The target is deoxycytidine deaminase from Halobacteria.

Target sequence: MSLTTATVALQNVFQSGASVADHLRPHDDESLADDQIQPNGVDLTVDAVFEPVEPGRIDTDGKRVGERRRVDPDPDEDGELLYWLEPGGYVVRYGEVITVPADHVGFVLPRSTLLRNGCTLETAVWDAGYEGRGEGLLQVHHPIEIRPGARVGQFLLSSADHDGGYTGEYQGEHTGDGRDGE

Starting minibinder sequence: MSIIEQMILAVQEMIRRNADADDDDDDDDGFGGGLSNSALQRFLAFLYRLKAAEDNGEPYSFFNH

Structure prediction before any mutation:
Amino acid sequence: MSLTTATVALQNVFQSGASVADHLRPHDDESLADDQIQPNGVDLTVDAVFEPVEPGRIDTDGKRVGERRRVDPDPDEDGELLYWLEPGGYVVRYGEVITVPADHVGFVLPRSTLLRNGCTLETAVWDAGYEGRGEGLLQVHHPIEIRPGARVGQFLLSSADHDGGYTGEYQGEHTGDGRDGE
Amino acid sequence: MSIIEQMILAVQEMIRRNADADDDDDDDDGFGGGLSNSALQRFLAFLYRLKAAEDNGEPYSFFNH
């Protein structure tokens, strides 16, 4: 193994995929699939897709997420469910519950196949202390088909100088037994 | 060295390892043992923007709500 500054930074800053996996669990399964665990991250899957239908609001002292509609997948020729997405902005809810430990920060990066098909998953930053099933902005610029449960992004976990934990509005979001009304 | 600088170095090493790996890299259904270099380059660009804000004394945040 190289002992360069860059090699040391990789070893010490970004966690191995096995270490990252200790902080994720499928919301409705006992364990992650082995093929979700990558060298420096864990793949995230699609559990639900939403389309915003009402404006949200951002005030200097408050905020509100606008109403949104769940997008239903449709059966393909073989009866298997498939999301058929036309161009637009969508919110994806991941199938994994993510916990960001103290003194760490998380990142979600898009799968390259999305990028190659004219789509992207917005790179997101996750604060220390967060726990929940996060959501991401899926930008569709050309029609795409996505299987429910398909891997669409990868979660990375890095050390960070962070004095507080997450106390934001979304703490614990979507961690229930599937009773979310979204 | 700031944590942002350390992240930049780490991502550069990930990119270098992808280039040195003896695999067919970005045609696989998964992430092929990691992130593609196009995804990593986009992430690196994001980190450089954070570094520039830090160097200019501008506030920045890892918040994503």

Every structure and binding outcome here is computed, and none has been measured in an experiment.

We begin with Q6→L + A39→R. Next to the starting design, our template, this variant is predicted to bind worse. The binder's Q6, in the first helix, rests against the target's V13, while A39, in the second helix, just grazes the target's L109, P110 and L115. A long, charged arginine may fit poorly beside those nonpolar residues, but the variant has no reliable placement, and we cannot separate the changes. We keep the template.

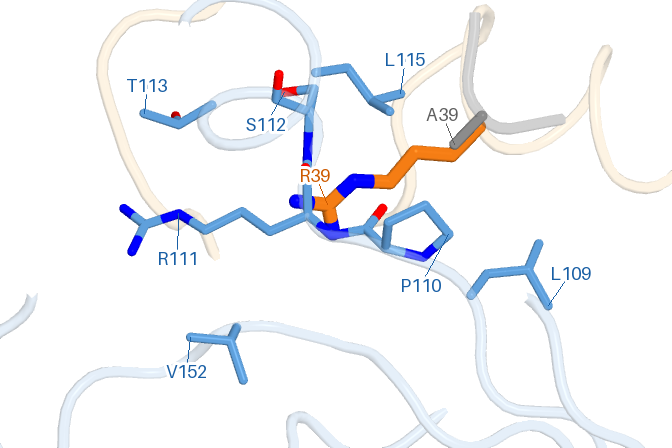
A39→R, with the variant laid onto the earlier design's pose near the target's L109, P110 and L115, showing the old side chain in gray, the new one in orange and target residues in blue. In every panel, a dashed line is a polar contact in that particular model; only those that persist from model to model count as bonds in the text.

D29→K + F46→Y + Y60→F has a roughly neutral influence on predicted binding. In the second helix, F46 lies against the target's F107 and V125, and tyrosine holds only V125. The binder's R17 also leaves the target's L10. Of the loop positions, 29 gives up a faint touch on the target's R151, and 60 makes no lasting contact either way. The added hydroxyl at 46 seems tolerated, and the template stays.

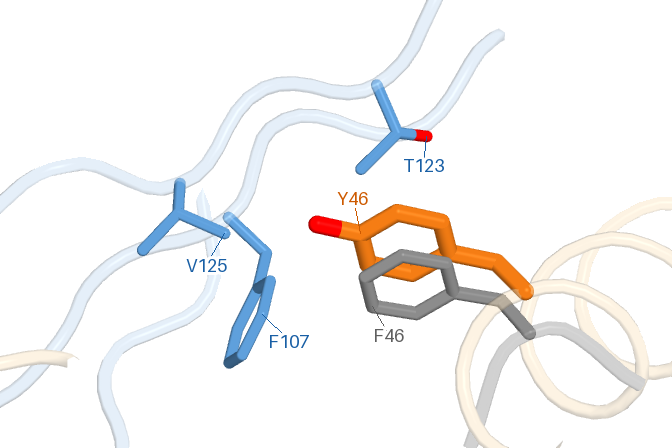
F46→Y beside the target's F107, T123 and V125.

With M7→S + G34→D, the complex is likely looser than with the template. M7 reaches from the first helix to the target's F14 and F107, and serine is probably too short to fill that space. The binder's G34 sits in a loop, brushing the target's Q38, P39 and Q154, where aspartate would add charge and restrict the backbone. Either could matter, since the variant finds no dependable position. We drop both.

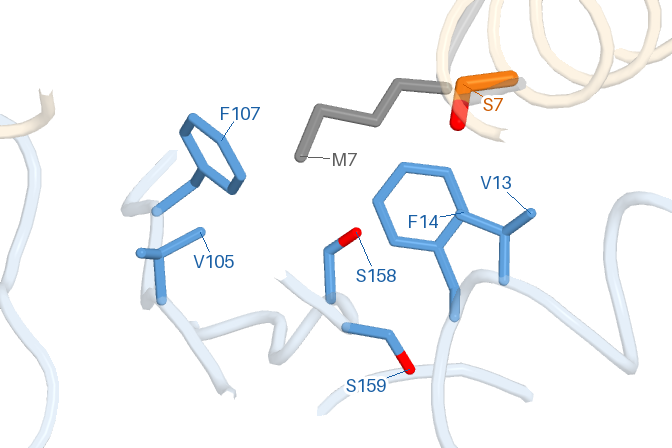
M7→S among the target's V13, F14, F107 and S158.

Once A39→L + F43→L is made, the modelled interaction is undermined. F43, in the second helix, nestles against the target's F14, F107 and L109. Leucine is still hydrophobic, but lacks the broad ring that suits aromatic neighbors. We have also enlarged the binder's A39 again, so crowding is another possibility. No trustworthy structure emerges to settle it, and the template stands.

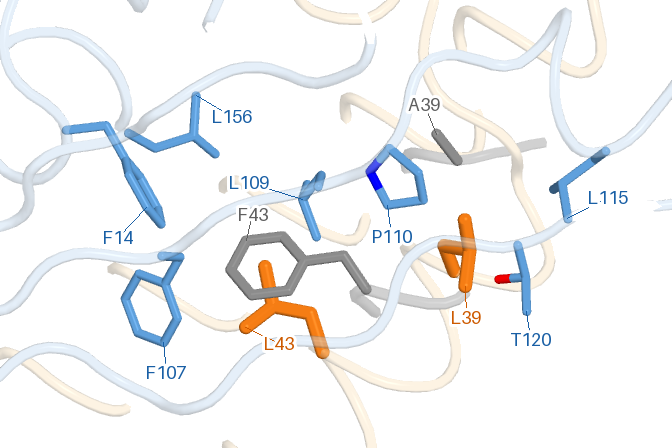
F43→L and A39→L near the target's F14, F107, L109 and L115.

Compared with the template, R17→L + R42→L is predicted to bind about equally well. In the first helix, R17 leans on the target's L10. In the second, R42 lies against the target's L115 and hydrogen-bonds to its T120, a bond leucine cannot make. The arginines may be dispensable, but this variant's placement is uncertain, so the tie is weak evidence. Neither change is kept.

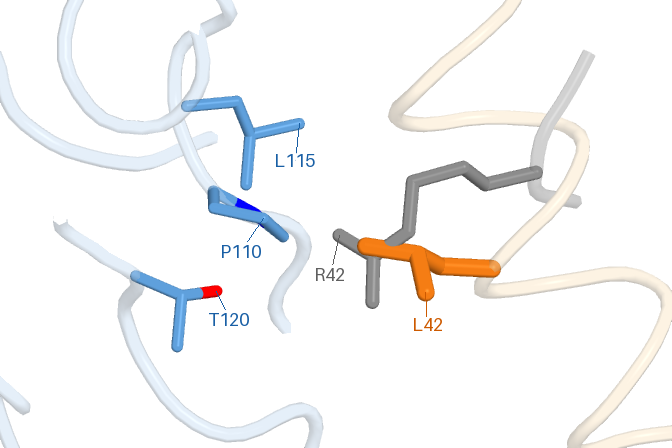
R42→L beside the target's P110, L115 and T120.

G30→Q + F43→W + F62→M disfavors binding in the prediction. The binder's G30 has no regular partner, but the other changes alter both rings that flank the target's F107. Tryptophan may be too bulky at 43, and methionine removes the flat face that loop residue F62 presents to the target's V105, F107 and V125. These are inferences, as the variant cannot be placed with confidence. We stay with the template.

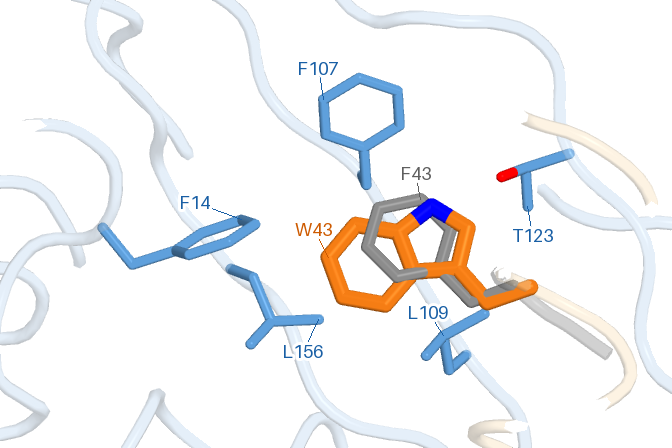
F43→W among the target's F14, F107, L109 and L156.

The complex bearing D27→E + F63→K is likely tighter than the template's. Loop position 27 stays clear of the target with either acid. Near the binder's C-terminus, F63 only skims the target's V125 and D127, and lysine instead skims the target's D163, while the binder's F62 gains the target's A160. A positive charge plausibly suits these acidic surroundings, though such light contacts explain little. This variant becomes the template.

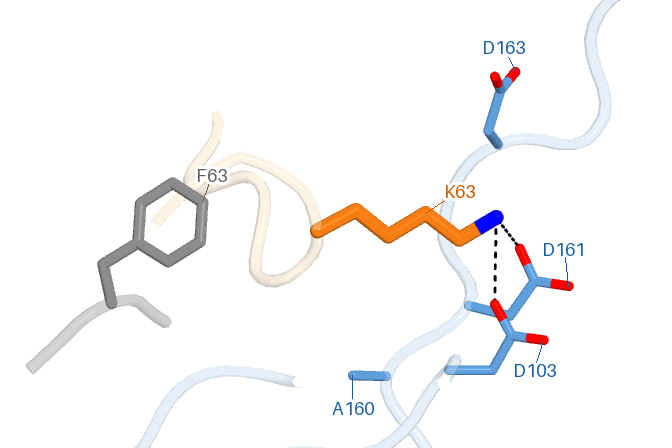
F63→K, with the old binder laid onto the new pose, near the target's D103, D161 and D163.

With M7→Q + Q41→R + F62→Y in place, the predicted interaction is strengthened. Glutamine at 7 keeps methionine's contact with the target's F14, gives up F107, and hydrogen-bonds to the target's S158 and the backbone of S159. Unlike serine, it offers length along with a polar tip. At 62, where phenylalanine has been touching the target's V105 and A160, tyrosine covers V105, F107 and V125. Position 41, in the second helix, stays out of contact.

The binder also shifts. Its F31 now rests on the target's N40 and bonds to it through the backbone, and the backbone of its D24 bonds to the target's R116. Meanwhile, the binder's L9, R16 and R17 release the target's M1, L3 and L10. The new hydrogen bonds are an appealing explanation, but no change is isolated. All three enter the template.

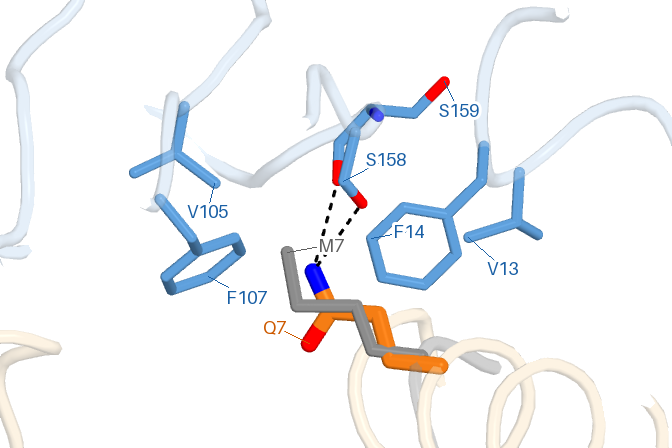
M7→Q beside the target's F14, F107, S158 and S159.

Set against this template, Q6→F + K63→L is expected to bind worse. Phenylalanine at 6 meets the target's V13 just as glutamine does. In the template, K63 now forms a salt bridge with the target's D127, and leucine keeps the touch but loses the charge pairing. The binder shifts, regaining the target's M1, L3 and L10 while surrendering the new contacts of its own D24 and F31. The lost bridge may contribute, and we discard both changes.

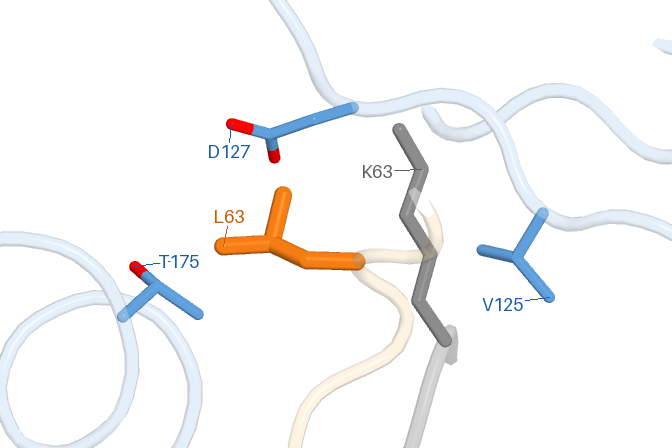
K63→L, with the old binder laid onto the new pose, near the target's V125 and D127.

I3→V + A10→V + L35→F strongly disfavors predicted binding. In the first helix, I3 lies on the target's S159, A160 and D161, and A10 tucks against its L10 and F14. Loop residue L35 fits against the target's L109 and Q154. We are shortening one contacting side chain and enlarging two, so either a gap or crowding could be responsible. No credible arrangement is found, and the template is unchanged.

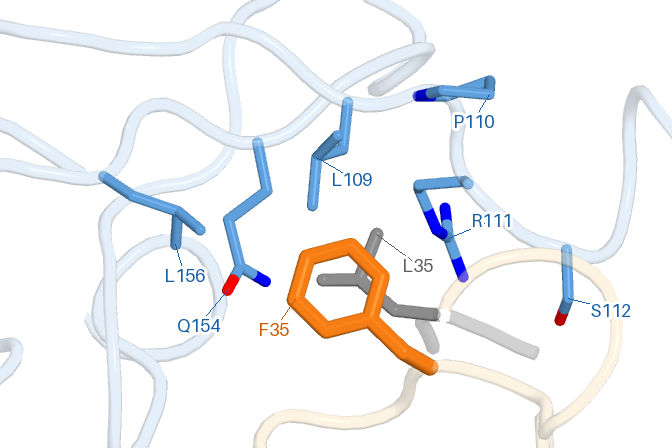
L35→F near the target's L109, Q154 and L156.

For Q6→V + D26→N, the complex is likely looser than the template's. Valine still meets the target's V13, while loop position 26 loses its charge and its faint touch on the target's R116. The binder moves, and although its L35 gains the target's L156, its F31 leaves the target's N40 and its G33 loses a backbone bond to the target's Q154. The weakened loop contacts may account for the result. We keep neither change.

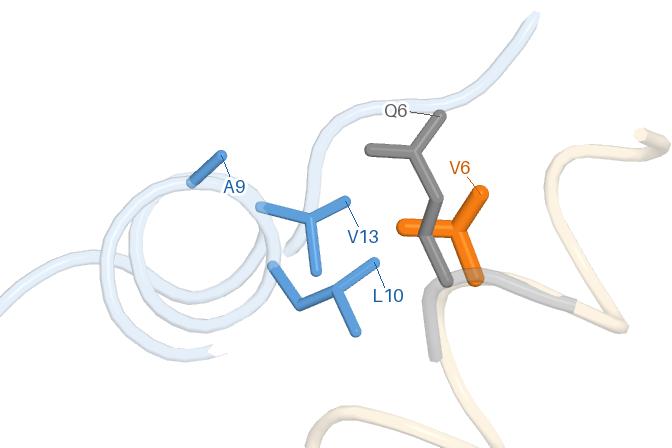
Q6→V beside the target's A9, L10 and V13.

Once Q7→M + D25→Q + L35→Q is made, the computed interaction is severely undermined. Methionine cannot reproduce the side-chain bonds from Q7 to the target's S158 and S159. Glutamine at 35 puts a polar group against the target's hydrophobic L109, and loop position 25 loses an acid that grazes the target's S112 and R116. Both large drops so far involve L35, which is suggestive, but again there is no reliable placement. The template holds.

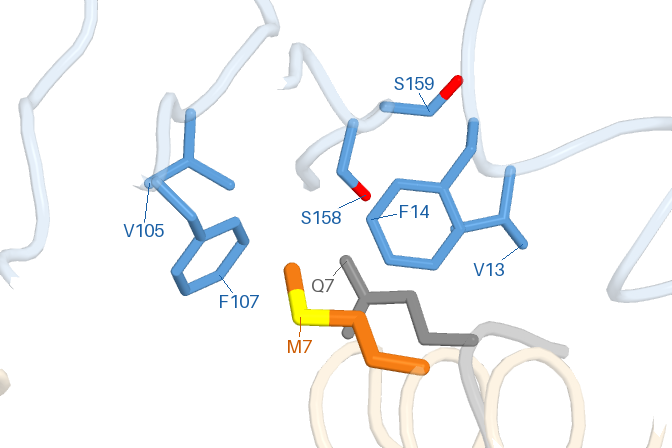
Q7→M near the target's F14, F107, S158 and S159.

Next to the template, F31→Y + L47→F is predicted to bind better. In the second helix, L47 has no lasting contact, whereas phenylalanine reaches the target's F14 and F107. In the loop, tyrosine at 31 stays on the target's N40 but loses the backbone bond and the contact with the target's P39. The binder's I3 also leaves the target's S159, and its D24 releases the target's R116. The added aromatic packing is the likelier source of the gain, though it is not tested alone. We carry both forward.

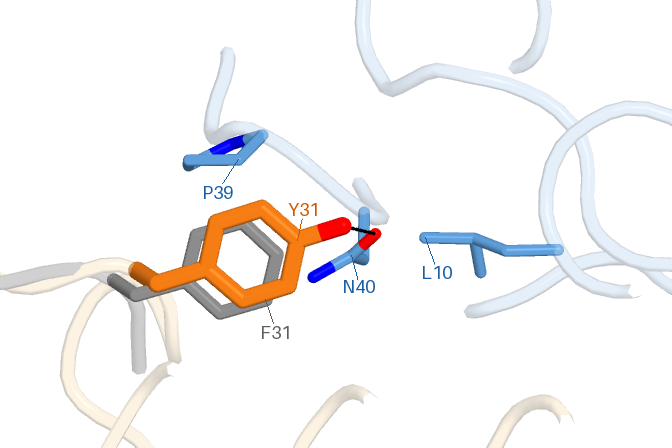
F31→Y beside the target's L10, P39 and N40.

M14→Y + F43→I heavily disfavors binding in the model. From the first helix, the binder's flexible M14 fits against the target's F14, N40 and L156, where a rigid tyrosine may be awkward. Isoleucine at 43 removes the ring facing the target's F14, F107 and L109. Leucine, tryptophan and isoleucine there have all accompanied losses, hinting at a need for phenylalanine's particular shape. This variant has no dependable structure, and we set it aside.

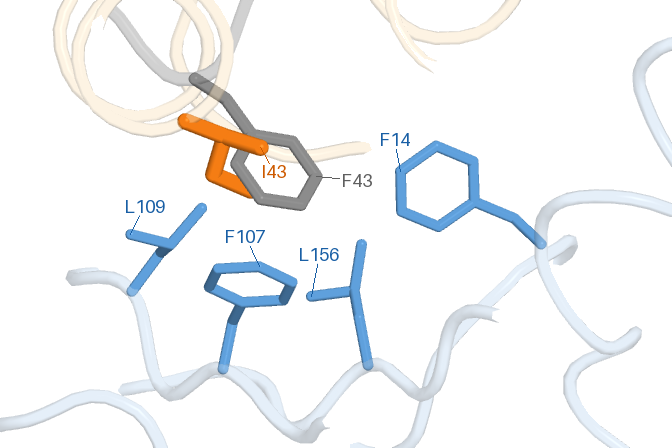
F43→I among the target's F14, F107, L109 and L156.

The complex carrying D25→E + D29→E + F46→Y is likely tighter than the template's. Neither loop position holds a steady contact before or after, and tyrosine at 46 lies on the target's F107 just as phenylalanine does. The binder's Q7 even loses the target's F14. The contacts do not explain this gain, and F46→Y was earlier part of a neutral variant. All three changes join the template.

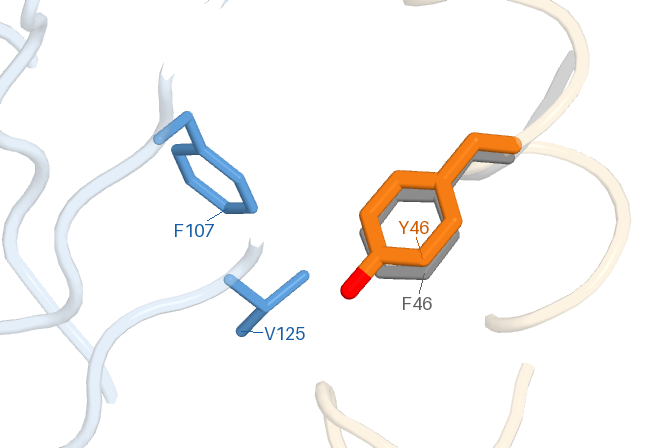
F46→Y beside the target's F107 and V125.

That variant is our best overall, with a confidently modelled interface and predicted binding far better than at the start.

Final minibinder sequence: MSIIEQQILAVQEMIRRNADADDDEDEDEGYGGGLSNSALRRFLAYFYRLKAAEDNGEPYSYKNH

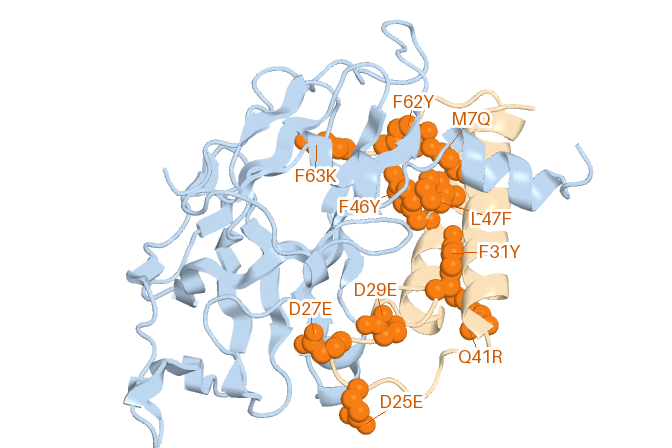
The whole final complex, with the target in pale blue, the binder in pale orange and side chains that differ from the start as orange spheres.

So what does this target want? Bearing in mind that the changes always come in groups, the predictions favor covering its hydrophobic patch around F14, F107 and L109 with aromatic rings: phenylalanine at binder positions 43 and 47, and tyrosine at 46 and 62. Alongside them, they favor a small A10, a flexible M14 and an aliphatic L35.

Around that patch, they favor matched polar partners. The binder's Q7 bonds to the target's S158 and S159, and its K63 pairs with the target's D127. In the final model, the binder's Y31 hydrogen-bonds to the target's N40, while the backbones of its G33 and G34 bond to the target's Q154 and S112.

The predictions argue against replacing the binder's F43 or L35, enlarging its A39, shortening position 7 or removing the charge at 63. They also discourage swapping the binder's Q6 for a hydrophobic residue, even though it faces a valine on the target.